# Fitting a nanobody to a hydrophobic and acidic face of MutT

A protein surface that mixes exposed hydrocarbon with carboxylates poses a double problem. A binder has to cover the nonpolar side chains closely, yet any acid it pulls away from water needs a polar partner in return. The target here, the 8-oxo-dGTP pyrophosphatase MutT (NUDIX family) from Micromonosporaceae, presented such a surface to a nanobody.

Target sequence: MFAPPTVTEETRHLTASVVVIDPHAVRVLLVHHNATGRLMFPGGHVDPNEAPHEAALRELREETGLTADLYPSGPVVVLPGMRVLPVPWLVAEIPAPAKPDRGPGRPAEPAHSHLDALYLATGDSRRVPVALESEVATAQWVRLLDLDTLPVRAEVPELAWAAFDAVTVGAGVAR

Starting nanobody: QVQLQESGGGLVQAGGSLRLSCAASGNISVVRRMGWYRQAPGKEREFVAAILRGDRLEYADSVKGRFTISRDNAKNTVYLQMNSLKPEDTAVYYCASLTGSYWGQGTQVTVSS

Co-folded model of the target and the binder:
Amino acid sequence: MFAPPTVTEETRHLTASVVVIDPHAVRVLLVHHNATGRLMFPGGHVDPNEAPHEAALRELREETGLTADLYPSGPVVVLPGMRVLPVPWLVAEIPAPAKPDRGPGRPAEPAHSHLDALYLATGDSRRVPVALESEVATAQWVRLLDLDTLPVRAEVPELAWAAFDAVTVGAGVAR
Amino acid sequence: QVQLQESGGGLVQAGGSLRLSCAASGNISVVRRMGWYRQAPGKEREFVAAILRGDRLEYADSVKGRFTISRDNAKNTVYLQMNSLKPEDTAVYYCASLTGSYWGQGTQVTVSS
Repeated sequence: MFAPPTVTEETRHLTASVVVIDPHAVRVLLVHHNATGRLMFPGGHVDPNEAPHEAALRELREETGLTADLYPSGPVVVLPGMRVLPVPWLVAEIPAPAKPDRGPGRPAEPAHSHLDALYLATGDSRRVPVALESEVATAQWVRLLDLDTLPVRAEVPELAWAAFDAVTVGAGVAR
Repeated sequence: QVQLQESGGGLVQAGGSLRLSCAASGNISVVRRMGWYRQAPGKEREFVAAILRGDRLEYADSVKGRFTISRDNAKNTVYLQMNSLKPEDTAVYYCASLTGSYWGQGTQVTVSS
């Protein structure tokens, strides 16, 4: 059937993102989406039948060409008959503004929000990212100390520094 | 709300020294990560030095060995000791909180030959 889908209005969309920190080089992995014009964390909508951590890692690979190891959080348990999934580092509700009708296949969208499952990871900034999706202009390692001088999404500096602290201070709790 | 106030700038001959201060008021938790940046006329603002949590220090390569960042938590103040100054160090120096992205108004440093 090809007709414009009847959109059921939903005010919240599930998304997943990942903050990838190189704690030794003090860098974070960011992407420049053509639609936003700003640097932001890799991420996107969770696909049907996809777990949020799987979406985060899939988007990381698609947008940057890189993989990363999720930083562990939550309890270490083994449950009979269950597969325990990675726990998000943070869950945030992010507003998304209304969009007008933009032509075929891009109908008007009402204002909504993203329920973003944000995962934390570490990575090696010596690995060169390559944007693999047409909607991503660049992927790059950015120095945390340069974030306030770059066109980043408003939440990026605070979350990047919090993530840096989590992977450096948390690892050194006994110190 | 947080306010950052720089002081200590001025005119100095090459080879001389200056000490910049950045006093923070308001929510003092923002002094946990503080940095100094500078902007010369016609150039983009650039990183100079930062003091991070756990007193981890970071310096731009151009100032290593000449500049020292430090903090006095009792006074909620961050300092930049600038030694062996060069004409290339001439700029407006800004302090910044890397928590919440607060900036001071800047202080002029001019190094004459």

All structures and effects on binding below were computed from a model's assessment of each predicted interface, and none was measured. Residues are numbered sequentially along each chain, without an antibody numbering scheme.

In the starting model, the nanobody's R33, L52 and L98 lay against target W161, while its Y37, F47 and E58 gathered around target L145. Nanobody R33 and R53 formed salt bridges with target D165, and CDR3 hydrogen-bonded to target E158 and D148. Each variant was made from the current lead, initially this design, and compared with it.

## CDR3 and the edge of CDR2

G100P, in CDR3, increased predicted affinity. The glycine backbone had hydrogen-bonded to target E158, whereas the proline made no stable contact. Nanobody R32 now formed a salt bridge with E158 and T99 rested against it, while L98 and W103 lost touch with target W161 and D148, respectively. The benefit was probably indirect, perhaps because replacing a flexible glycine changed the loop's preferred shape. This variant became the current lead.

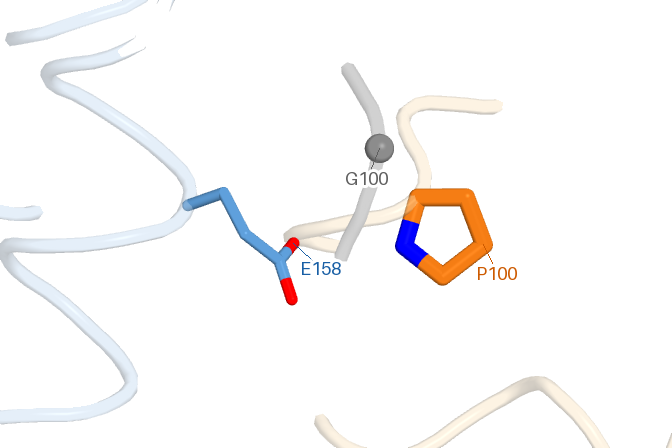
G100P beside target E158, with the old side chain in gray, the new one in orange and target residues in blue. The close-ups each come from a single predicted structure, whose polar contacts are dashed; the text goes by what most predictions agree on, which may be fewer bonds.

R56Y, in CDR2, was predicted to be strongly deleterious. The arginine had hydrogen-bonded to the backbone of target P23 and H24 and leaned on F164. Tyrosine kept F164 and reached T168, and nanobody L52 picked up target V26, but the backbone bonds were gone. Extra nonpolar contact apparently could not replace a long hydrogen-bond donor at this target loop, and R56 stayed.

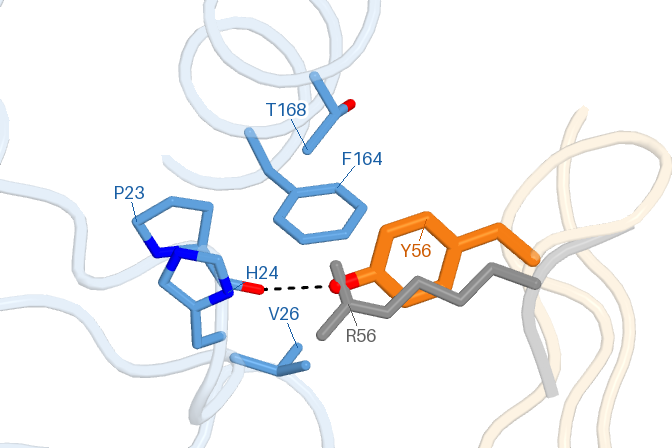
R56Y with target P23, H24, V26, F164 and T168.

With T99S, in CDR3, predicted affinity rose. Threonine had simply rested against target E158, while serine hydrogen-bonded to it and also touched W161. Nanobody L98 regained W161, although R32 lost its salt bridge to E158. Removing the methyl group may have let the hydroxyl and the surrounding loop settle closer to the helix. The mutation joined G100P in the current lead.

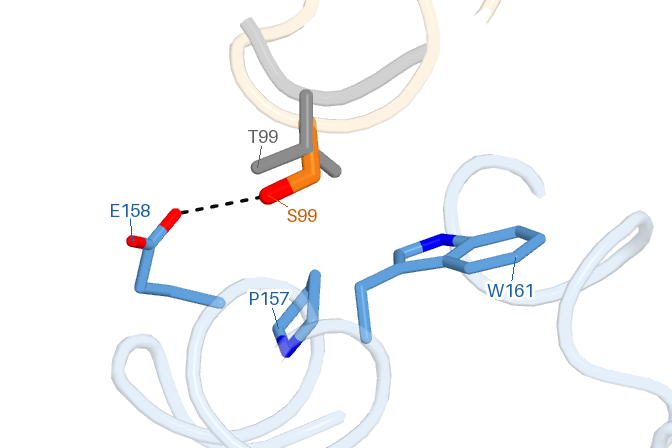
T99S with target P157, E158 and W161.

## Along the helix that carries W161

R33S/L52K/R53K/S101W, spanning all three CDRs, was much less likely to bind, by the model. No reliable binding arrangement emerged, so the new side chains could not be assigned contacts. In the lead, R33 and R53 had paired with target D165, L52 had covered W161 and F164, and S101 had hydrogen-bonded to D148. Putting a charged lysine against aromatic rings was one plausible cost, but the mutations could not be judged separately. The lead was unchanged.

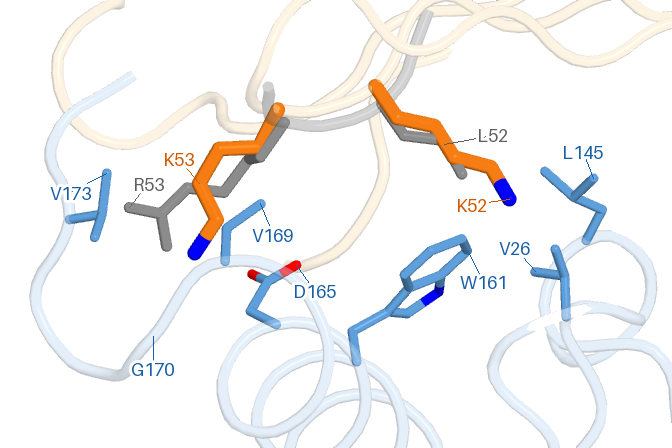
R53K and L52K, laid onto the earlier design's pose, with target V26, L145, W161, D165 and V173.

V31F/R33N/R53Y/S101R, also spread across the CDRs, was predicted to be beneficial. The nanobody shifted on the target. In CDR1, N33 exchanged the arginine's salt bridge to target D165 for a hydrogen bond and touched both W161 and F164. F31 made no lasting contact, where valine had only grazed target R175. In CDR2, Y53 gave up the arginine's bonds to D165 and the V173 backbone and lay across target T168, V169 and A174. In CDR3, R101 turned the serine's hydrogen bond to target D148 into a salt bridge and extended along P157 and E158.

Nanobody A50 also reached target L145, and L52 and R56 moved from F164 to V26, with R56 losing its bond to P23. The set seemed to match ring to nonpolar patch and charge to acid, though this comparison could credit no single mutation. All four entered the current lead.

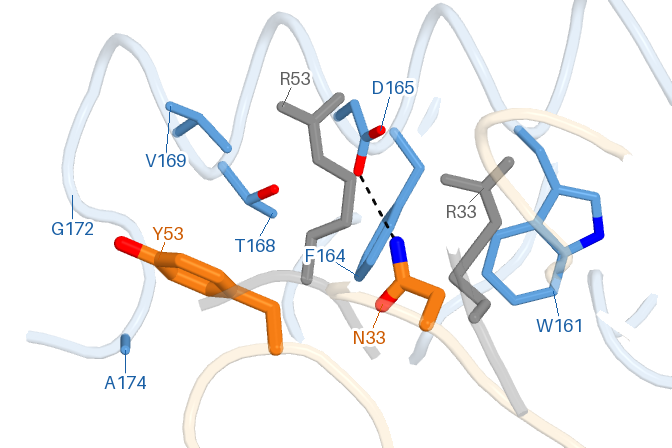
R53Y and R33N with target W161, F164, D165, T168, V169 and A174.

P100S was predicted to be neutral. Neither residue at this CDR3 position held a steady contact with the target, although nanobody N33 slipped off target F164 and S99 lost its packing with W161. In this background the proline ring did not appear essential, which suggested that the earlier gain owed more to the removal of glycine. The lead kept P100.

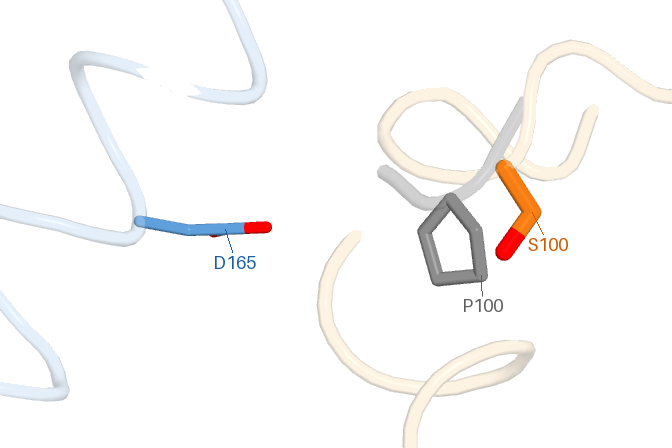
P100S near target D165.

Predicted affinity fell sharply with L52Q, in CDR2. The leucine had sat among target V26, L145 and W161, and with glutamine the model could no longer place the nanobody with confidence. Glutamine is close to leucine in size, but its amide needs hydrogen-bond partners that this greasy cluster is poorly equipped to offer. As a lone mutation, it pointed to a need for hydrocarbon here, and L52 was retained.

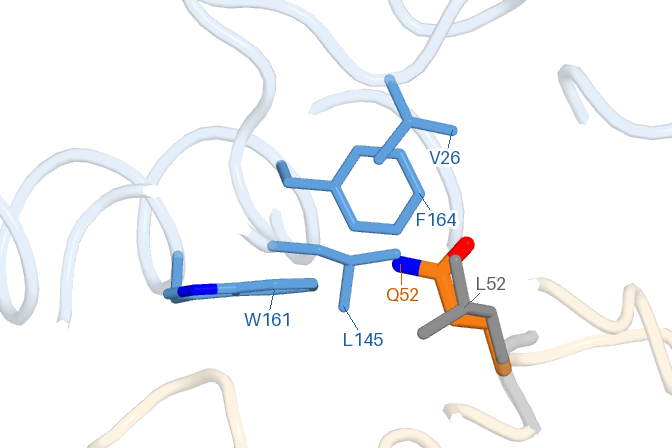
L52Q, laid onto the earlier design's pose, with target V26, L145, W161 and F164.

The combination L52S/L98S/S99E/R101Q, in CDR2 and CDR3, was predicted to be severely deleterious. Again the model settled on no dependable complex. The variant removed both leucines that had covered target W161, along with the arginine paired with D148. It also put a carboxylate where S99 had, in the lead, hydrogen-bonded to target D165 and the W161 backbone. Lost nonpolar cover and repulsion between acids could both have contributed, and the set was discarded.

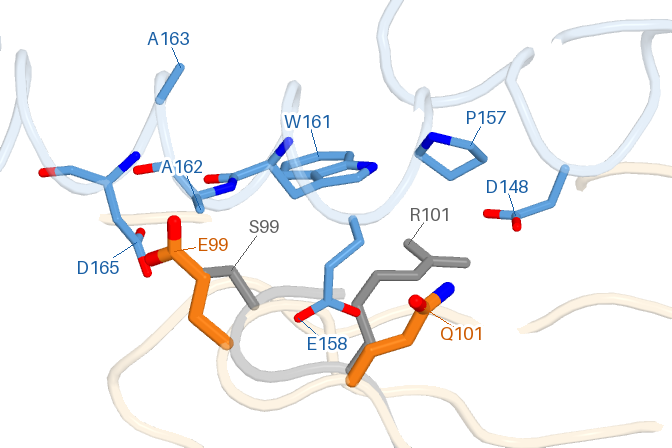
R101Q and S99E, laid onto the earlier design's pose, with target D148, P157, E158, W161 and D165.

## Around D148, W161 and D165

R101K, in CDR3, decreased predicted affinity. Lysine preserved the salt bridge to target D148, and its backbone hydrogen-bonded to E158, but the arginine's packing along P157 and E158 disappeared. Nanobody Y53 also lost target A174. Charge alone therefore seemed insufficient, with arginine's broad, flat guanidinium probably covering surface that lysine could not. R101 remained in the lead.

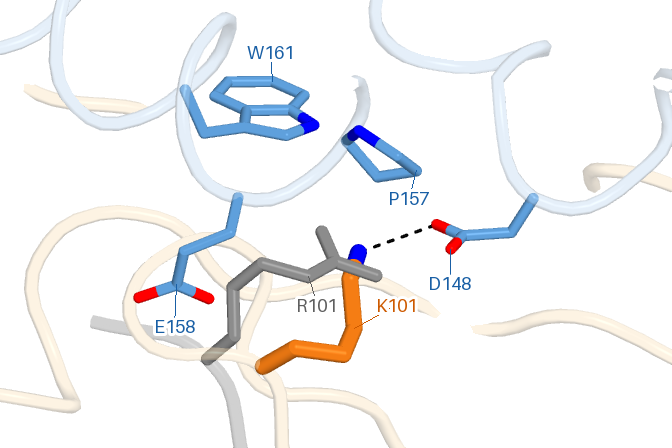
R101K with target D148, P157, E158 and W161.

By the model, A50P/Y53F/L98R/R101N was less likely to bind. In CDR2, P50 still touched target L145, while F53 kept T168 but traded V169 and A174 for F164. In CDR3, R98 stayed against target W161 and took over the D148 salt bridge, leaving N101 with only E158. Nanobody E44 and S99 gained packing with target T149 and D165, respectively. However, N33 lost its hydrogen bond to D165, Y37 lost its bond to the L145 backbone, and R56 left V26. Relocating the positive charge apparently did not offset these scattered losses, and nothing was carried forward.

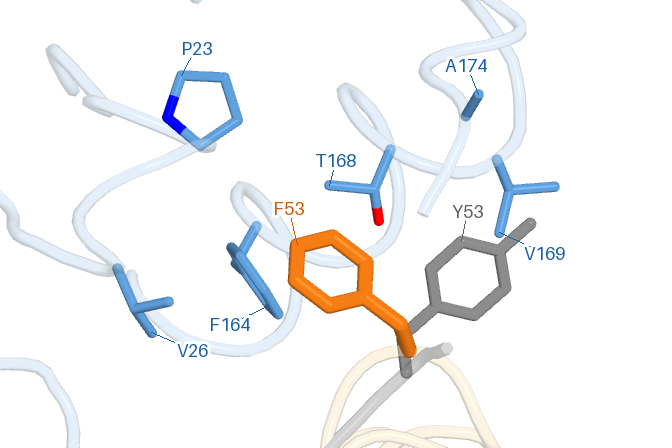
Y53F with target F164, T168, V169 and A174.

Shortening a CDR1 side chain with N33A lowered predicted affinity. Alanine still touched target W161, but it could neither hydrogen-bond to D165 nor reach F164 as asparagine had. Nanobody Y53 and R56 also lost target A174 and V26, respectively. The amide seemed useful because it served an acid and the neighboring rings at once, and it was kept.

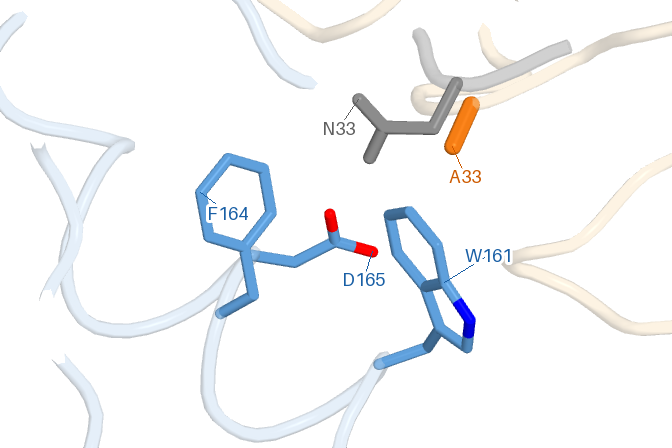
N33A with target W161, F164 and D165.

L98A, in CDR3, was predicted to be deleterious. Alanine remained in contact with target W161, but the residues around it rearranged. Nanobody S99 switched its hydrogen bond from target D165 to E158, R101 gained a backbone bond to E158 while leaving P157, and Y53 lost A174. Leucine's bulk probably both covered more of the tryptophan and held the loop in register, so the lead kept it.

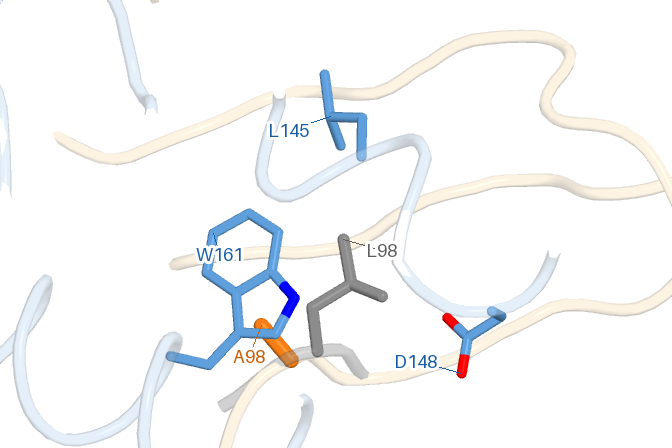
L98A with target L145, D148 and W161.

For N33S, predicted affinity decreased. Serine only brushed target W161, F164 and D165, where asparagine had made close contacts and a hydrogen bond. Together with the alanine result, this suggested that the CDR1 position needed reach as well as polarity. N33 stayed.

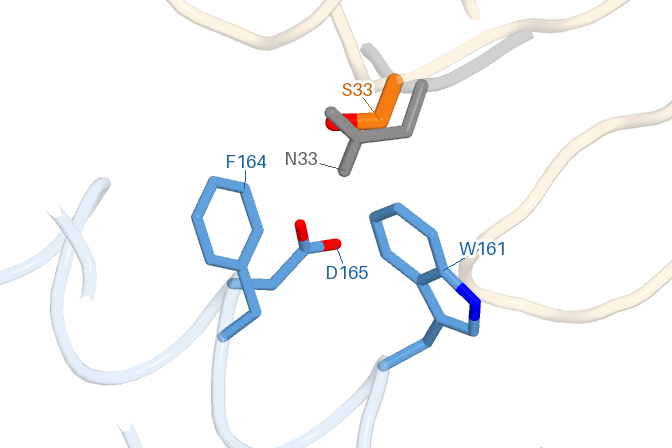
N33S with target W161, F164 and D165.

## The rim of the interface

Y53R, which restored the original CDR2 residue, made binding less likely in the model. Tyrosine had spanned target T168, V169 and A174, whereas arginine touched only V169 and did not recover its former salt bridge to D165. This reversion isolated one member of the earlier combination and showed that, in the shifted pose, the model preferred the tyrosine. A broad ring probably suited this largely nonpolar patch better, and Y53 was retained.

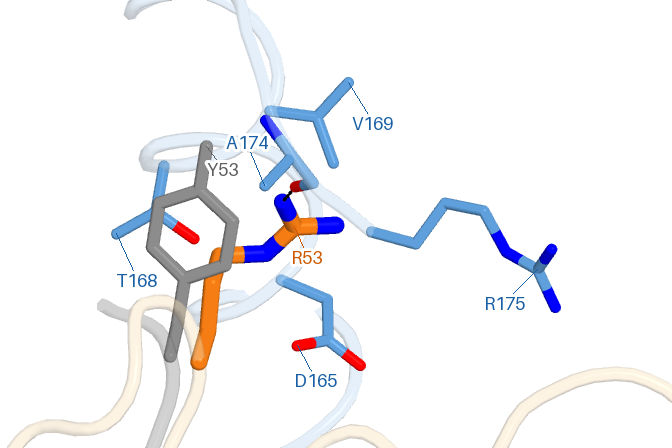
Y53R with target D165, T168, V169 and A174.

E58L, at the end of CDR2, reduced predicted affinity. Both side chains lay against target L145, but with leucine, nanobody A50 lost L145 and R56 lost V26. The contacts did not fully explain why a more hydrophobic residue fared worse, though glutamate may have helped position its neighbors. The lead kept E58.

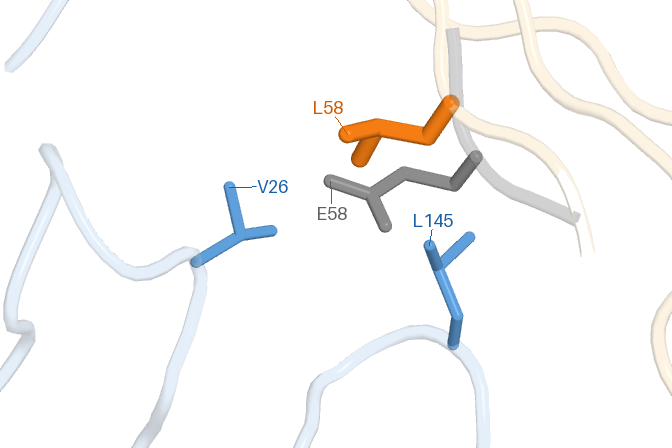
E58L with target V26 and L145.

The model predicted R56I, also in CDR2, to be deleterious. Arginine had hydrogen-bonded to the backbone of target H24 and rested on V26. Isoleucine made no persistent contact, and nanobody Y53 lost target A174. As with tyrosine here, the replacement did not bond to the target loop, supporting a need for a long, flexible donor. R56 was left in place.

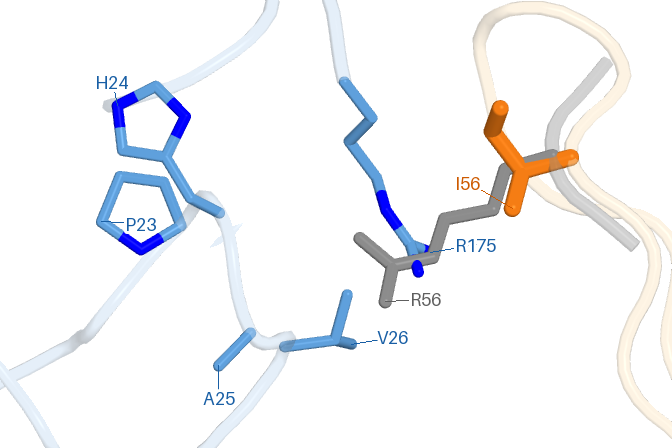
R56I with target P23, H24, A25 and V26.

R32K/Y53F/L98I/P100S, touching all three CDRs, caused a large drop in predicted affinity. K32 formed a salt bridge with target D165 in place of the arginine's contact with V169, while F53 held V169 but lost T168 and A174. I98 still met W161, and S100, like proline, had no stable partner. Nanobody R56 gained a bond to the target P23 backbone, but N33 lost F164 and R101 lost its packing along P157 and E158. Mostly conservative mutations thus seemed to erode the fit collectively. Only P100S had been tested alone, with no predicted effect, and the lead was unchanged.

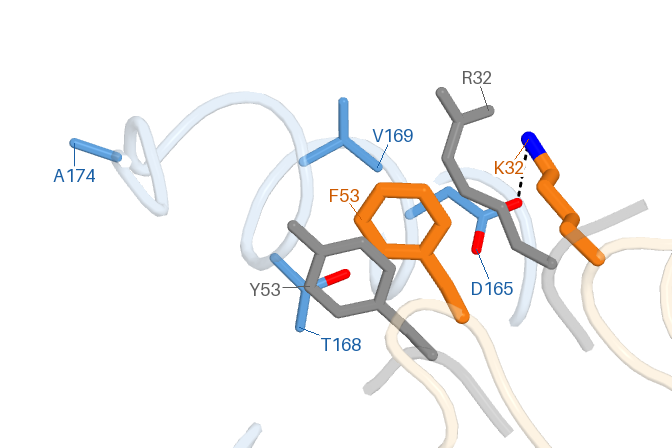
Y53F and R32K with target D165, T168, V169 and A174.

R32Y/S99T/P100R/R101S, in CDR1 and CDR3, was far less likely to bind, according to the model. Y32 preserved the contact with target V169. T99 still touched W161 but lacked the serine's hydrogen bonds, in keeping with the earlier preference for serine. R100, where proline had made no steady contact, took over the D148 salt bridge, and S101 hydrogen-bonded to E158 without the arginine's packing. The pose shifted and nanobody E58 paired with target R143, but N33 left W161, and both Y37 and A50 lost contacts with L145. The new salt bridges apparently could not compensate for a loosened center, and the variant was set aside.

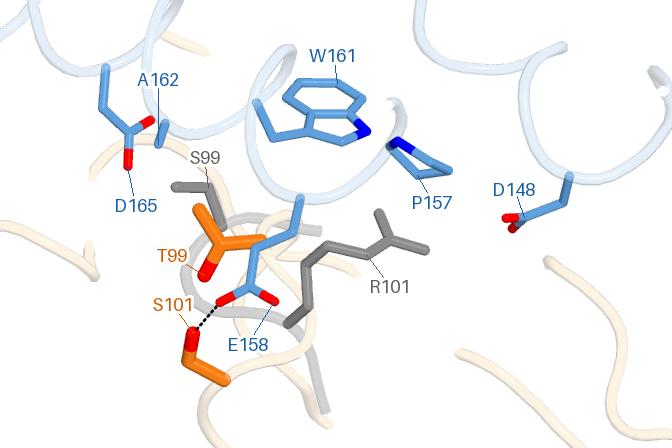
S99T and R101S with target D148, P157, E158, W161 and D165.

## What this face of MutT asks of a binder

The best design carried V31F/R33N/R53Y/T99S/G100P/S101R. Its interface was modelled with confidence, and its predicted affinity was much higher than that of the starting nanobody.

Final nanobody: QVQLQESGGGLVQAGGSLRLSCAASGNISVFRNMGWYRQAPGKEREFVAAILYGDRLEYADSVKGRFTISRDNAKNTVYLQMNSLKPEDTAVYYCASLSPRYWGQGTQVTVSS

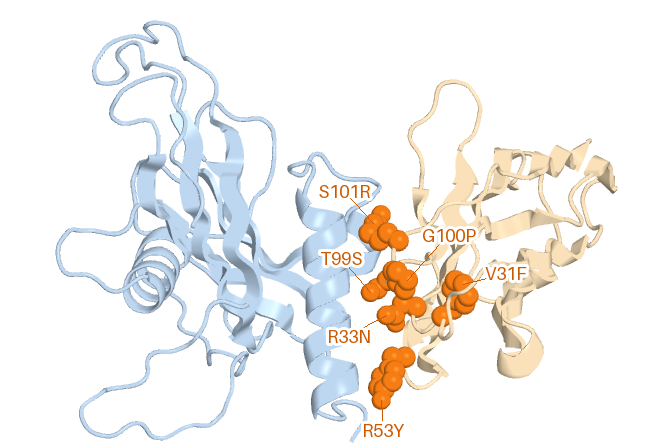
The whole final complex, with the target in pale blue, the nanobody in pale orange and the side chains that differ from the start as orange spheres.

The predictions favored a nonpolar center over target V26, L145 and W161, with leucine at nanobody positions 52 and 98, and with Y37, F47, A50 and E58 surrounding L145. Beside target D165 they favored compact, neutral hydrogen-bonding groups, namely asparagine at 33 and serine at 99. At the edges they favored tyrosine at 53 over target T168, V169 and A174, arginine at 56 to reach the H24 backbone, and arginine at 101 to pair with D148 while lying along P157 and E158. Position 100 accepted proline or serine, and the value of F31 was never isolated.

The predictions disfavored polar residues at 52, shorter side chains at 33 and 98, and hydrophobic replacements at 56 and 58. Keeping a salt bridge to D148 was not enough when the packing around it was lost. Overall, the model preferred charged and polar groups that met their partners while leaving the nonpolar contacts intact.